# Designing an antibody Fv against a Pseudonocardia Asp23 family protein

The target was an Asp23 family protein from Pseudonocardia, or possibly one domain of it.

Target sequence: MARVIFGDAAVARIAAAVAAEVPGVESLRPDLSQALLGLVGAEPVRGATAAVREGRAEVVLTVVTTLGHNPRDLCVAVQRAVAERLRRETGLVATVTVTVADILL

Starting Fv, numbered sequentially along each chain: VH: QVQLQQPGAELVRPGASVKLSCKASGYTFTDYAMNWFKQRPDQGLEWIGRIHIEYEVAHYNQKFKDKAILTVDRSSSTAYMQLSSLTSEDSAVYYCTRIPVGRRSYFPFDYWGQGTSVTVSS VL: DVVMTQTPLSLPVSLGDQASISCRSSQTTSKYGGKYVLHWYLQKPGQSPKLLIYKVSNLASGVPDRFSGSGSGTDFTLKISRVEAEDLGVYFCSQRYGAPFTFGGGTKLEIK

Modelled complex:
């Protein structure tokens, strides 16, 4: 039985899709490091990066929310949703860092 | 002018596969997720799954995980659902419908395709 | 999964009657981000579902004011003050709290 191996980009895509579905997340926003990936021809995932090694994933997400949402509660909700989905779908144990880049009115 | 175009009908044999299309127009395709529903007479609407268009990541109802595969072609603004190993229980109308991603993910399904009637004849 | 239970399953009426359709959810929808995620759709024969009422009580664009929605917690109601022929069809409530997204079983509004 062939085992599916999840690379950095695949994990980042899953994480971004899950985060984008959490209520209160308006969008994901690339940071400066992702803009640099685009300049060197890499295919960045908007608002998400991941580093996968030996059963673990380090995931960084950059989100935008709106006024009326508690940013701390939002980040916890995103962290939990992403970690749970990655464990279920990939078997990876994820450390998820969520940054709120902007709060829109 | 939002439109989701689906073929009207598909006639298929048991055991075969079918790939249903849903062509979107009139909005920014990548700002949405495409959802698919099954409706049989007297059974209401069952959610099959959704695909996040920008990231091309699907999320399935567990009931349909071995039945349906969701894909997109972003260049043609078309979402697809492939149904496999068809039986008479798969005879139904299948709808595509969109929702925005992000904070408006709690929004209702505002636009629906006209539905594709799939008939699996023995 | 959030189960949506509609009553009645069939509602025969005469034109001009008042109609009332009930929807109960297995979980409360009132505290999610401070917003209700309960919506109503109408499906006429041979057509796709069409949004009727969103967030419990807000009429969708083009929906006449003879339609109204109310409710809170787990119990929600759609009312039609005077049924017209164009109102006939199957009414569904739905929740958008989380996957799997679920609809009620439907209420068929039909002529006696």
């Amino acid at each position: 039985m062939a085992r599916v191996i999840f690379g950095d980009a695949a994990v980042a895509r899953i994480a971004a899709a899950v985060a984008a579905e959490v209520p209160g997340v308006e969008s994901l926003r690339p940071d400066l490091s992702q803009a640099l990936l685009g300049l060197v021809g890499a295919e960045p995932v908007r608002g998400a990066t991941a580093a996968v090694r030996e059963g673990r994933a380090e995931v960084v997400l950059t989100v935008v929310t709106t006024l009326g949402h508690n940013p701390r509660d939002l980040c916890v909700a995103v962290q939990r949703a992403v970690a749970e989905r990655l464990r279920r779908e990939t078997g990876l144990v994820a450390t998820v860092t969520v940054t709120v880049a902007d709060i829109l009115l | 002018q939002v439109q989701l175009q689906q073929p009207g009908a598909e006639l298929v044999r048991p055991g075969a596969s079918v790939k249903l299309s849903c062509k979107a127009s009139g909005y920014t395709f990548t700002d949405y997720a495409m959802n698919w529903f099954k409706q049989r007479p007297d059974q209401g609407l069952e959610w099959i799954g959704r695909i996040h268009i920008e990231y091309e990541v699907a999320h399935y109802n567990q009931k349909f995980k071995d039945k349906a595969i969701l894909t997109v072609d972003r260049s043609s603004s078309t979402a697809y659902m492939q149904l496999s190993s068809l039986t008479s229980e798969d005879s139904a109308v299948y709808y595509c419908t969109r929702i925005p991603v992000g904070r408006r993910s709690y929004f209702p399904f505002d636009y629906w395709g006209q539905g594709t009637s799939v008939t699996v004849s023995s | 999964d959030v189960v949506m239970t509609q009553t009645p399953l069939s509602l025969p009426v005469s034109l001009g009657d008042q109609a009332s359709i009930s929807c109960r959810s297995s979980q409360t929808t009132s505290k999610y981000g401070g917003k209700y995620v309960l919506h109503w759709y109408l499906q006429k024969p041979g057509q796709s579902p069409k949004l009727l009422i969103y967030k419990v009580s807000n009429l969708a664009s083009g929906v006449p004011d003879r339609f109204s929605g109310s409710g809170s917690g787990t119990d929600f109601t759609l009312k039609i003050s005077r049924v017209e022929a164009e109102d006939l069809g199957v009414y569904f409530c739905s929740q958008r709290y989380g996957a799997p997204f679920t609809f009620g079983g439907g209420t068929k509004l039909e002529i006696k």

Every structure and the effect of every substitution came from computational prediction, not measurement.

## Heavy-chain CDR-H2 and the target helices

The heavy-chain A58Y/H59D variant was predicted to reduce affinity, so the starting design was kept. Heavy-chain Ala58 had hydrogen-bonded to target Arg85 through its backbone, while His59 beside it had grazed target Glu21 and Arg85. The variant could not be placed reliably on the target. A bulky tyrosine may have disturbed that backbone contact, but the effects of the two substitutions could not be separated.

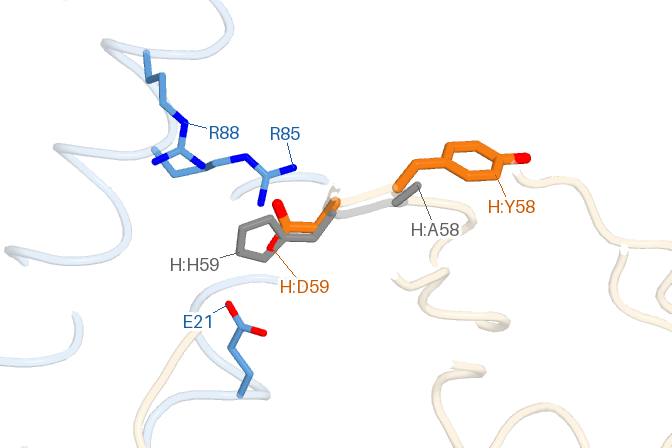
Heavy-chain A58Y/H59D near target Glu21, Arg85 and Arg88, with old side chains in gray, new ones in orange and target residues in blue. Throughout, dashed lines are the polar contacts of just the one model drawn; the text goes by what most predictions agree on, which may be fewer bonds.

What heavy-chain E54L produced was weaker predicted binding, and it was dropped. Heavy-chain Glu54 had formed a salt bridge with Arg46 in a target loop. Leucine is roughly similar in size but has no charge to offer an arginine, and with it the model found no dependable binding mode. The charge pair therefore seemed to help position the antibody.

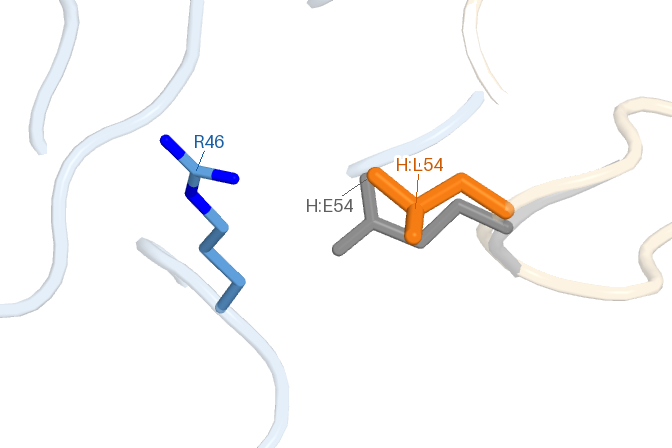
Heavy-chain E54L beside target Arg46.

Put simply, heavy-chain Y55H made the modelled antibody stick far less tightly than the starting design. Heavy-chain Tyr55 had rested against target Ala16, Ala17 and Val45 and hydrogen-bonded to the backbone of target Arg46, bridging a helix and a loop. With histidine, the arrangement of the complex became uncertain. Its smaller, more polar ring probably could neither cover that nonpolar patch as well nor reach the same backbone.

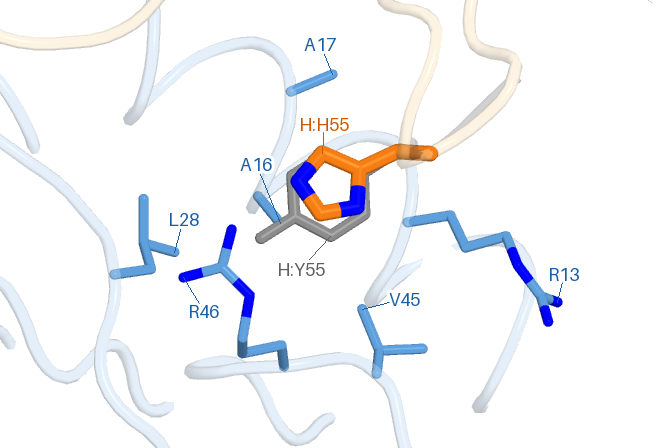
Heavy-chain Y55H laid onto the earlier design's pose, among target Arg13, Ala16, Ala17, Val45 and Arg46.

Heavy-chain Y55W, compared with the starting design, produced much looser predicted binding and was also discarded. No convincing complex emerged to replace the tyrosine's contacts. Tryptophan has plenty of nonpolar surface, but it is wider and carries its hydrogen-bond donor in a different place. Taken with the histidine result, this suggested that the site needed tyrosine's particular shape and hydroxyl, and that an aromatic ring alone was not enough.

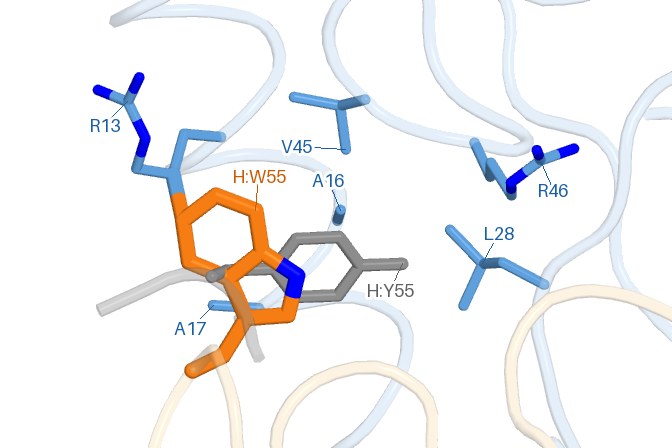
Heavy-chain Y55W with target Arg13, Ala16, Ala17, Leu28, Val45 and Arg46.

With heavy-chain H52N swapped in, the antibody ended up a stronger predicted binder and became the best design so far. Both histidine and asparagine sat against target Ala17, so the contacts did not explain the gain. One possibility is that the smaller amide fitted more comfortably against the helix while keeping the position polar.

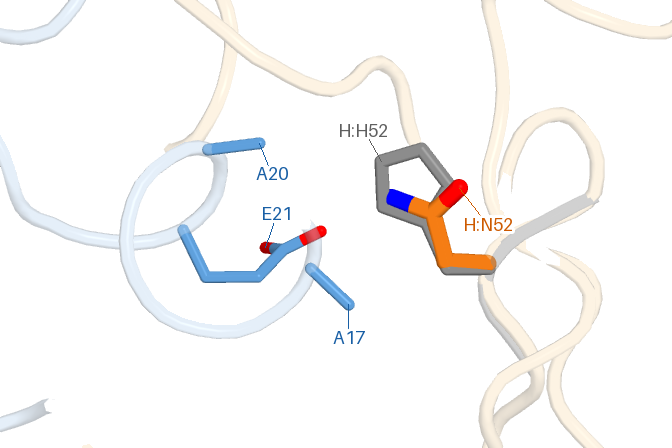
Heavy-chain H52N facing target Ala17, Ala20 and Glu21.

## The interface rim, CDR-H3 and CDR-L1

Added on top of H52N, heavy-chain H59E/P108G was predicted to enhance affinity greatly, and both substitutions were carried forward. Heavy-chain Glu59 only brushed target Arg85, as the histidine had, and neither proline nor glycine at 108 made lasting contact with the target. The new contact appeared elsewhere, as heavy-chain Tyr106 settled against target Pro23. Glycine may have freed CDR-H3 to reposition that tyrosine, and glutamate may have suited the nearby positive charge, but neither substitution was tested alone.

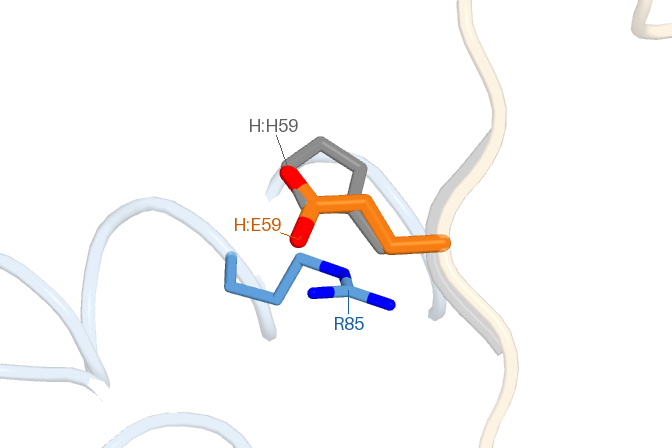
Heavy-chain H59E next to target Arg85.

Heavy-chain V101T produced weaker computed binding than this new best design and was not kept. The valine had lightly touched target Ala20 and Glu26, whereas threonine skimmed target Glu21. Heavy-chain Glu59 also came into fuller contact with target Arg85, without making up the difference. Threonine replaces one of valine's methyl groups with a hydroxyl, so a nonpolar group may have been preferred here, although such faint contacts left the cause unclear.

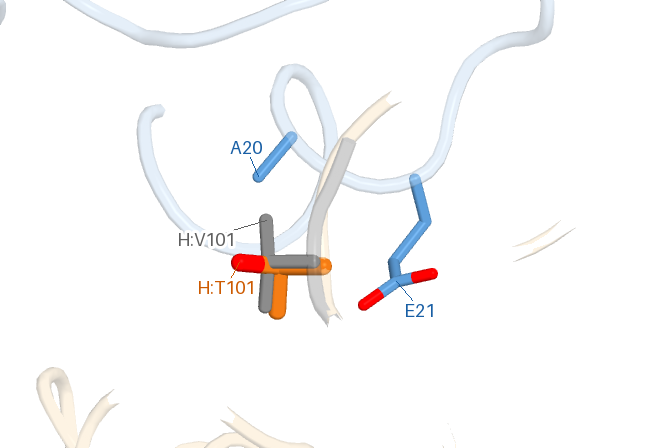
Heavy-chain V101T close to target Ala20 and Glu21.

In short, light-chain S30G was predicted to make the antibody stick more tightly, and it joined the best design so far. Neither serine nor glycine at this CDR-L1 position engaged the target consistently. However, light-chain Tyr97 in CDR-L3 gained a contact with target Pro23, whose ring makes a good partner for an aromatic side chain. The benefit was presumably indirect, with glycine's backbone freedom letting the light-chain loops settle differently.

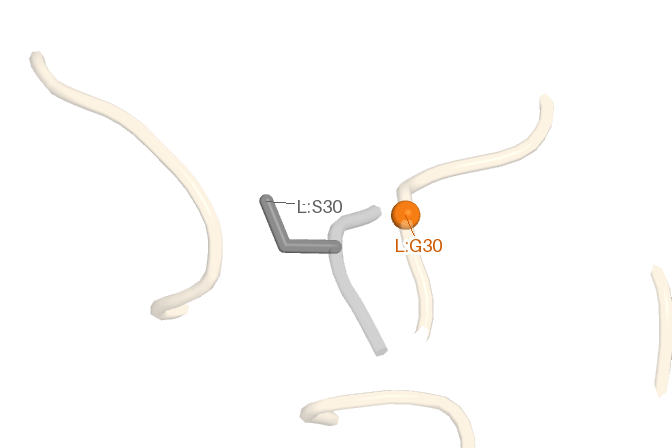
Light-chain S30G, with no target residue near enough to be drawn.

## Heavy-chain residues around target Ala17, Glu21 and Glu26

Against the best design so far, heavy-chain R50T produced far looser modelled binding and was rejected. Heavy-chain Arg50 had lain against target Glu21 and formed a salt bridge with it. Threonine is short and neutral, and the variant had no well-defined position on the target. It probably left the glutamate at the interface without a compensating charge.

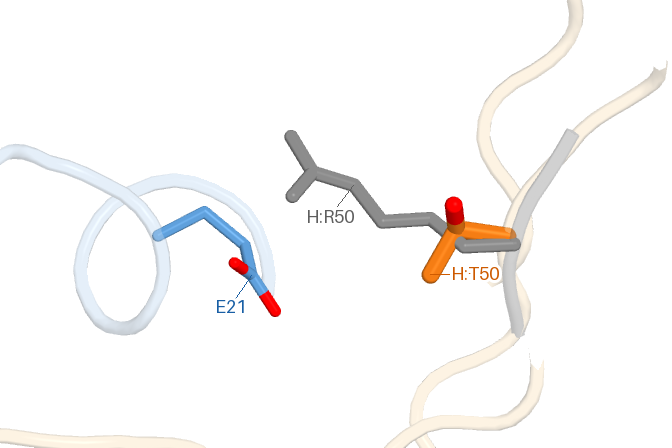
Heavy-chain R50T superimposed on the earlier design's pose, opposite target Glu21.

Swapping in heavy-chain R103K gave a weaker predicted binder, so arginine stayed. Heavy-chain Arg103 had held target Glu26 through both a salt bridge and a hydrogen bond from its own backbone. It had also pressed against target Glu26 and Thr66 and hydrogen-bonded to the backbone of target Leu105. Lysine kept only the packing against Glu26, and a new contact between heavy-chain Val101 and target Ala20 did not compensate. Since the positive charge was preserved, the loss pointed to arginine's reach and its flat guanidinium group, which can serve several partners at once.

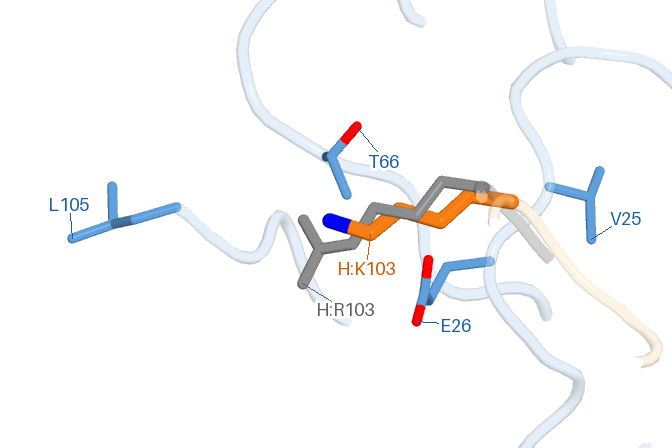
Heavy-chain R103K among target Val25, Glu26, Thr66 and Leu105.

The heavy-chain Y55S variant sharply reduced predicted affinity and was set aside. By this stage heavy-chain Tyr55 lay against target Arg13 as well as Ala16, Ala17 and Val45, and still bonded to the backbone of target Arg46. Serine gave no trustworthy complex. It has a hydroxyl, but no ring to cover the patch or carry that hydroxyl outward, which again suggested that the whole tyrosine mattered.

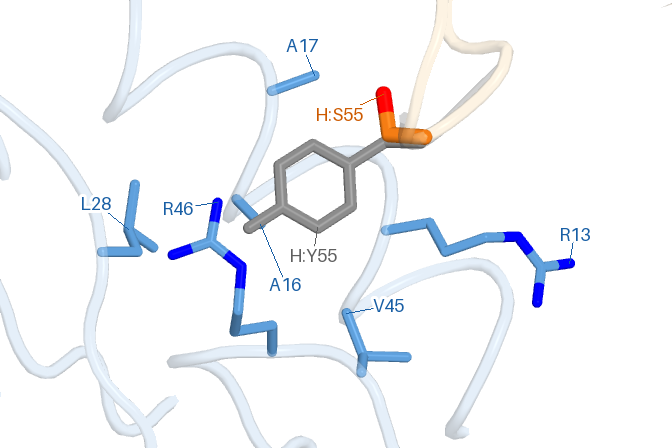
Heavy-chain Y55S overlaid on the earlier design's pose, with target Arg13, Ala16, Ala17, Val45 and Arg46.

What heavy-chain R50H produced was much weaker computed binding, leaving the best design unchanged. In place of the arginine's salt bridge to target Glu21, the model offered no reliable docking at all. Histidine is shorter than arginine and mostly uncharged at neutral pH. Like threonine, it probably lacked both the reach and the charge to pair with that glutamate.

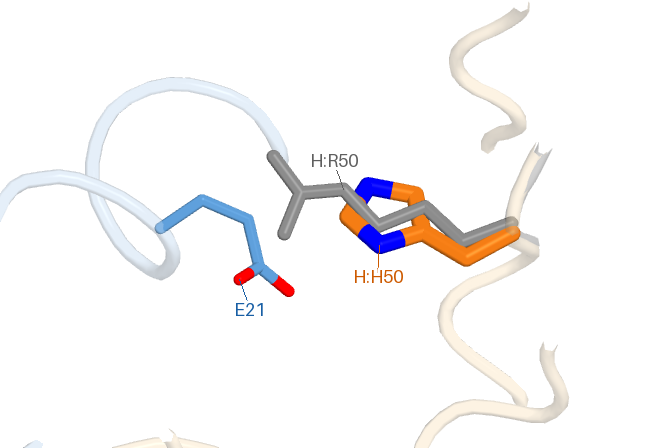
Heavy-chain R50H placed on the earlier design's pose, beside target Glu21.

Heavy-chain N52E/E59H made the modelled antibody stick far less tightly, and neither substitution was retained. Heavy-chain Asn52 had sat against target Ala17 and heavy-chain Glu59 had just reached target Arg85, but the variant's placement was too uncertain to read new contacts. A glutamate at 52 might have been repelled by nearby target Glu21. Restoring His59 also undid part of an earlier favorable pair, though, so either substitution could have contributed.

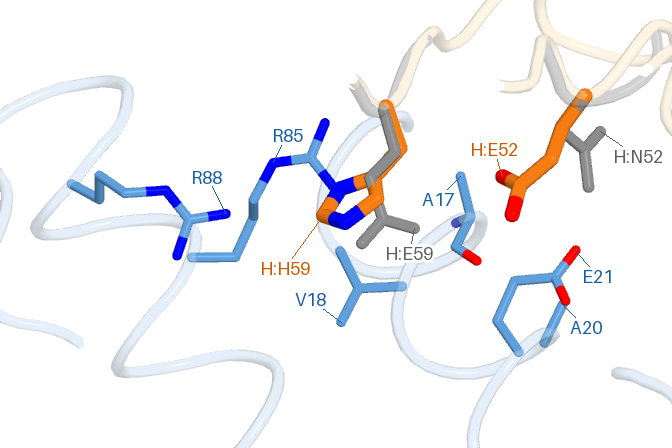
Heavy-chain N52E/E59H laid over the earlier design's pose, near target Ala17, Ala20, Glu21, Arg85 and Arg88.

Heavy-chain A33V/G102N, compared with the best design so far, produced far looser predicted binding and was dropped. Heavy-chain Ala33 in CDR-H1 had made glancing contact with target Glu21, as heavy-chain Gly102 had with target Val25 and Glu26. With both enlarged, no clear binding mode remained. Crowding was one plausible cause, and losing a loop shape that depended on glycine was another, but the pair did not reveal which position mattered.

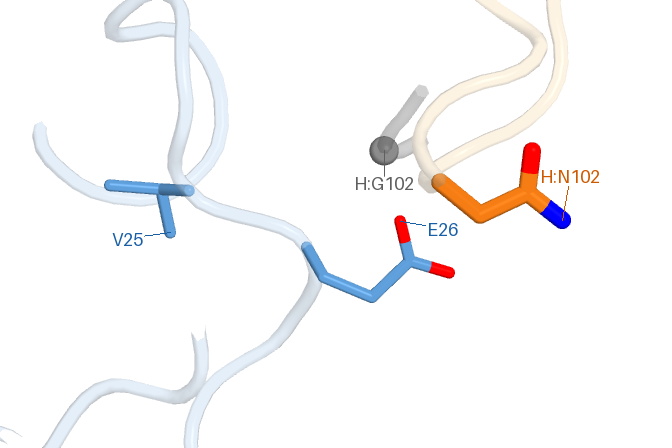
Heavy-chain G102N superimposed on the earlier design's pose, next to target Val25 and Glu26.

With heavy-chain R50N/E54W swapped in, the antibody ended up a much weaker predicted binder, and the variant was rejected. It removed the charges behind the salt bridges to target Glu21 and Arg46, and the complex could not be modelled with confidence. This agreed with the earlier losses at each position, although the separate costs of asparagine and tryptophan remained unknown.

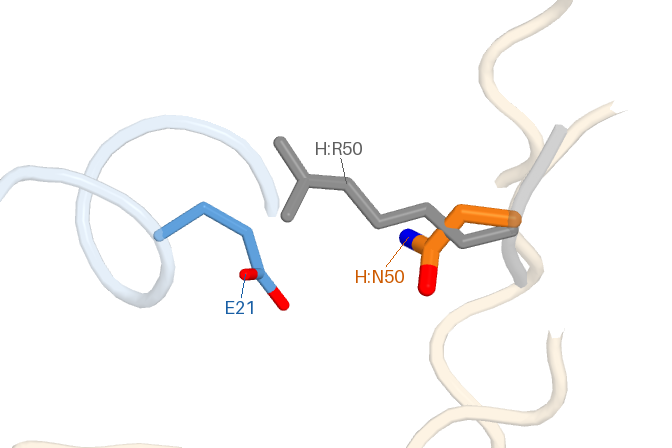
Heavy-chain R50N across from target Glu21.

## The whole interface

The best design overall combined heavy-chain H52N/H59E/P108G with light-chain S30G. It was predicted to bind far better than the starting Fv, and its interface was modelled with confidence.

Final sequence: VH: QVQLQQPGAELVRPGASVKLSCKASGYTFTDYAMNWFKQRPDQGLEWIGRINIEYEVAEYNQKFKDKAILTVDRSSSTAYMQLSSLTSEDSAVYYCTRIPVGRRSYFGFDYWGQGTSVTVSS VL: DVVMTQTPLSLPVSLGDQASISCRSSQTTGKYGGKYVLHWYLQKPGQSPKLLIYKVSNLASGVPDRFSGSGSGTDFTLKISRVEAEDLGVYFCSQRYGAPFTFGGGTKLEIK

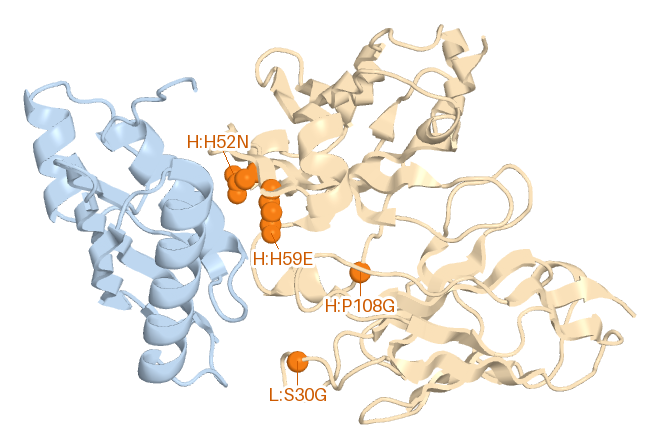
The whole final complex, with the target in pale blue, the antibody in pale orange and side chains that differ from the start as orange spheres.

For this target, the predictions favored a closely fitted tyrosine supported by complementary charges. Heavy-chain Tyr55 covered the patch formed by target Arg13, Ala16, Ala17 and Val45, while heavy-chain Arg50, Glu54 and Arg103 paired with target Glu21, Arg46 and Glu26, respectively. Heavy-chain Val57 added packing against target Arg13, Ile14 and Ala17, a compact, neutral asparagine suited heavy-chain position 52, and the backbone of heavy-chain Ala58 bonded to target Arg85.

Around that core, the favored design placed heavy-chain Tyr106 and light-chain Tyr97 against target Pro23, and light-chain Tyr32 against target His69. The two Pro23 contacts appeared in variants that put glycine at loop positions outside the contact surface, once together with heavy-chain Glu59.

The predictions argued against removing any of the salt bridges, replacing heavy-chain Tyr55 with a smaller or larger residue, or assuming that heavy-chain R103K and V101T were safe because they looked conservative. More tentatively, since the evidence came from paired substitutions, they disfavored a negative charge at heavy-chain position 52 and extra bulk at heavy-chain positions 33, 58 and 102.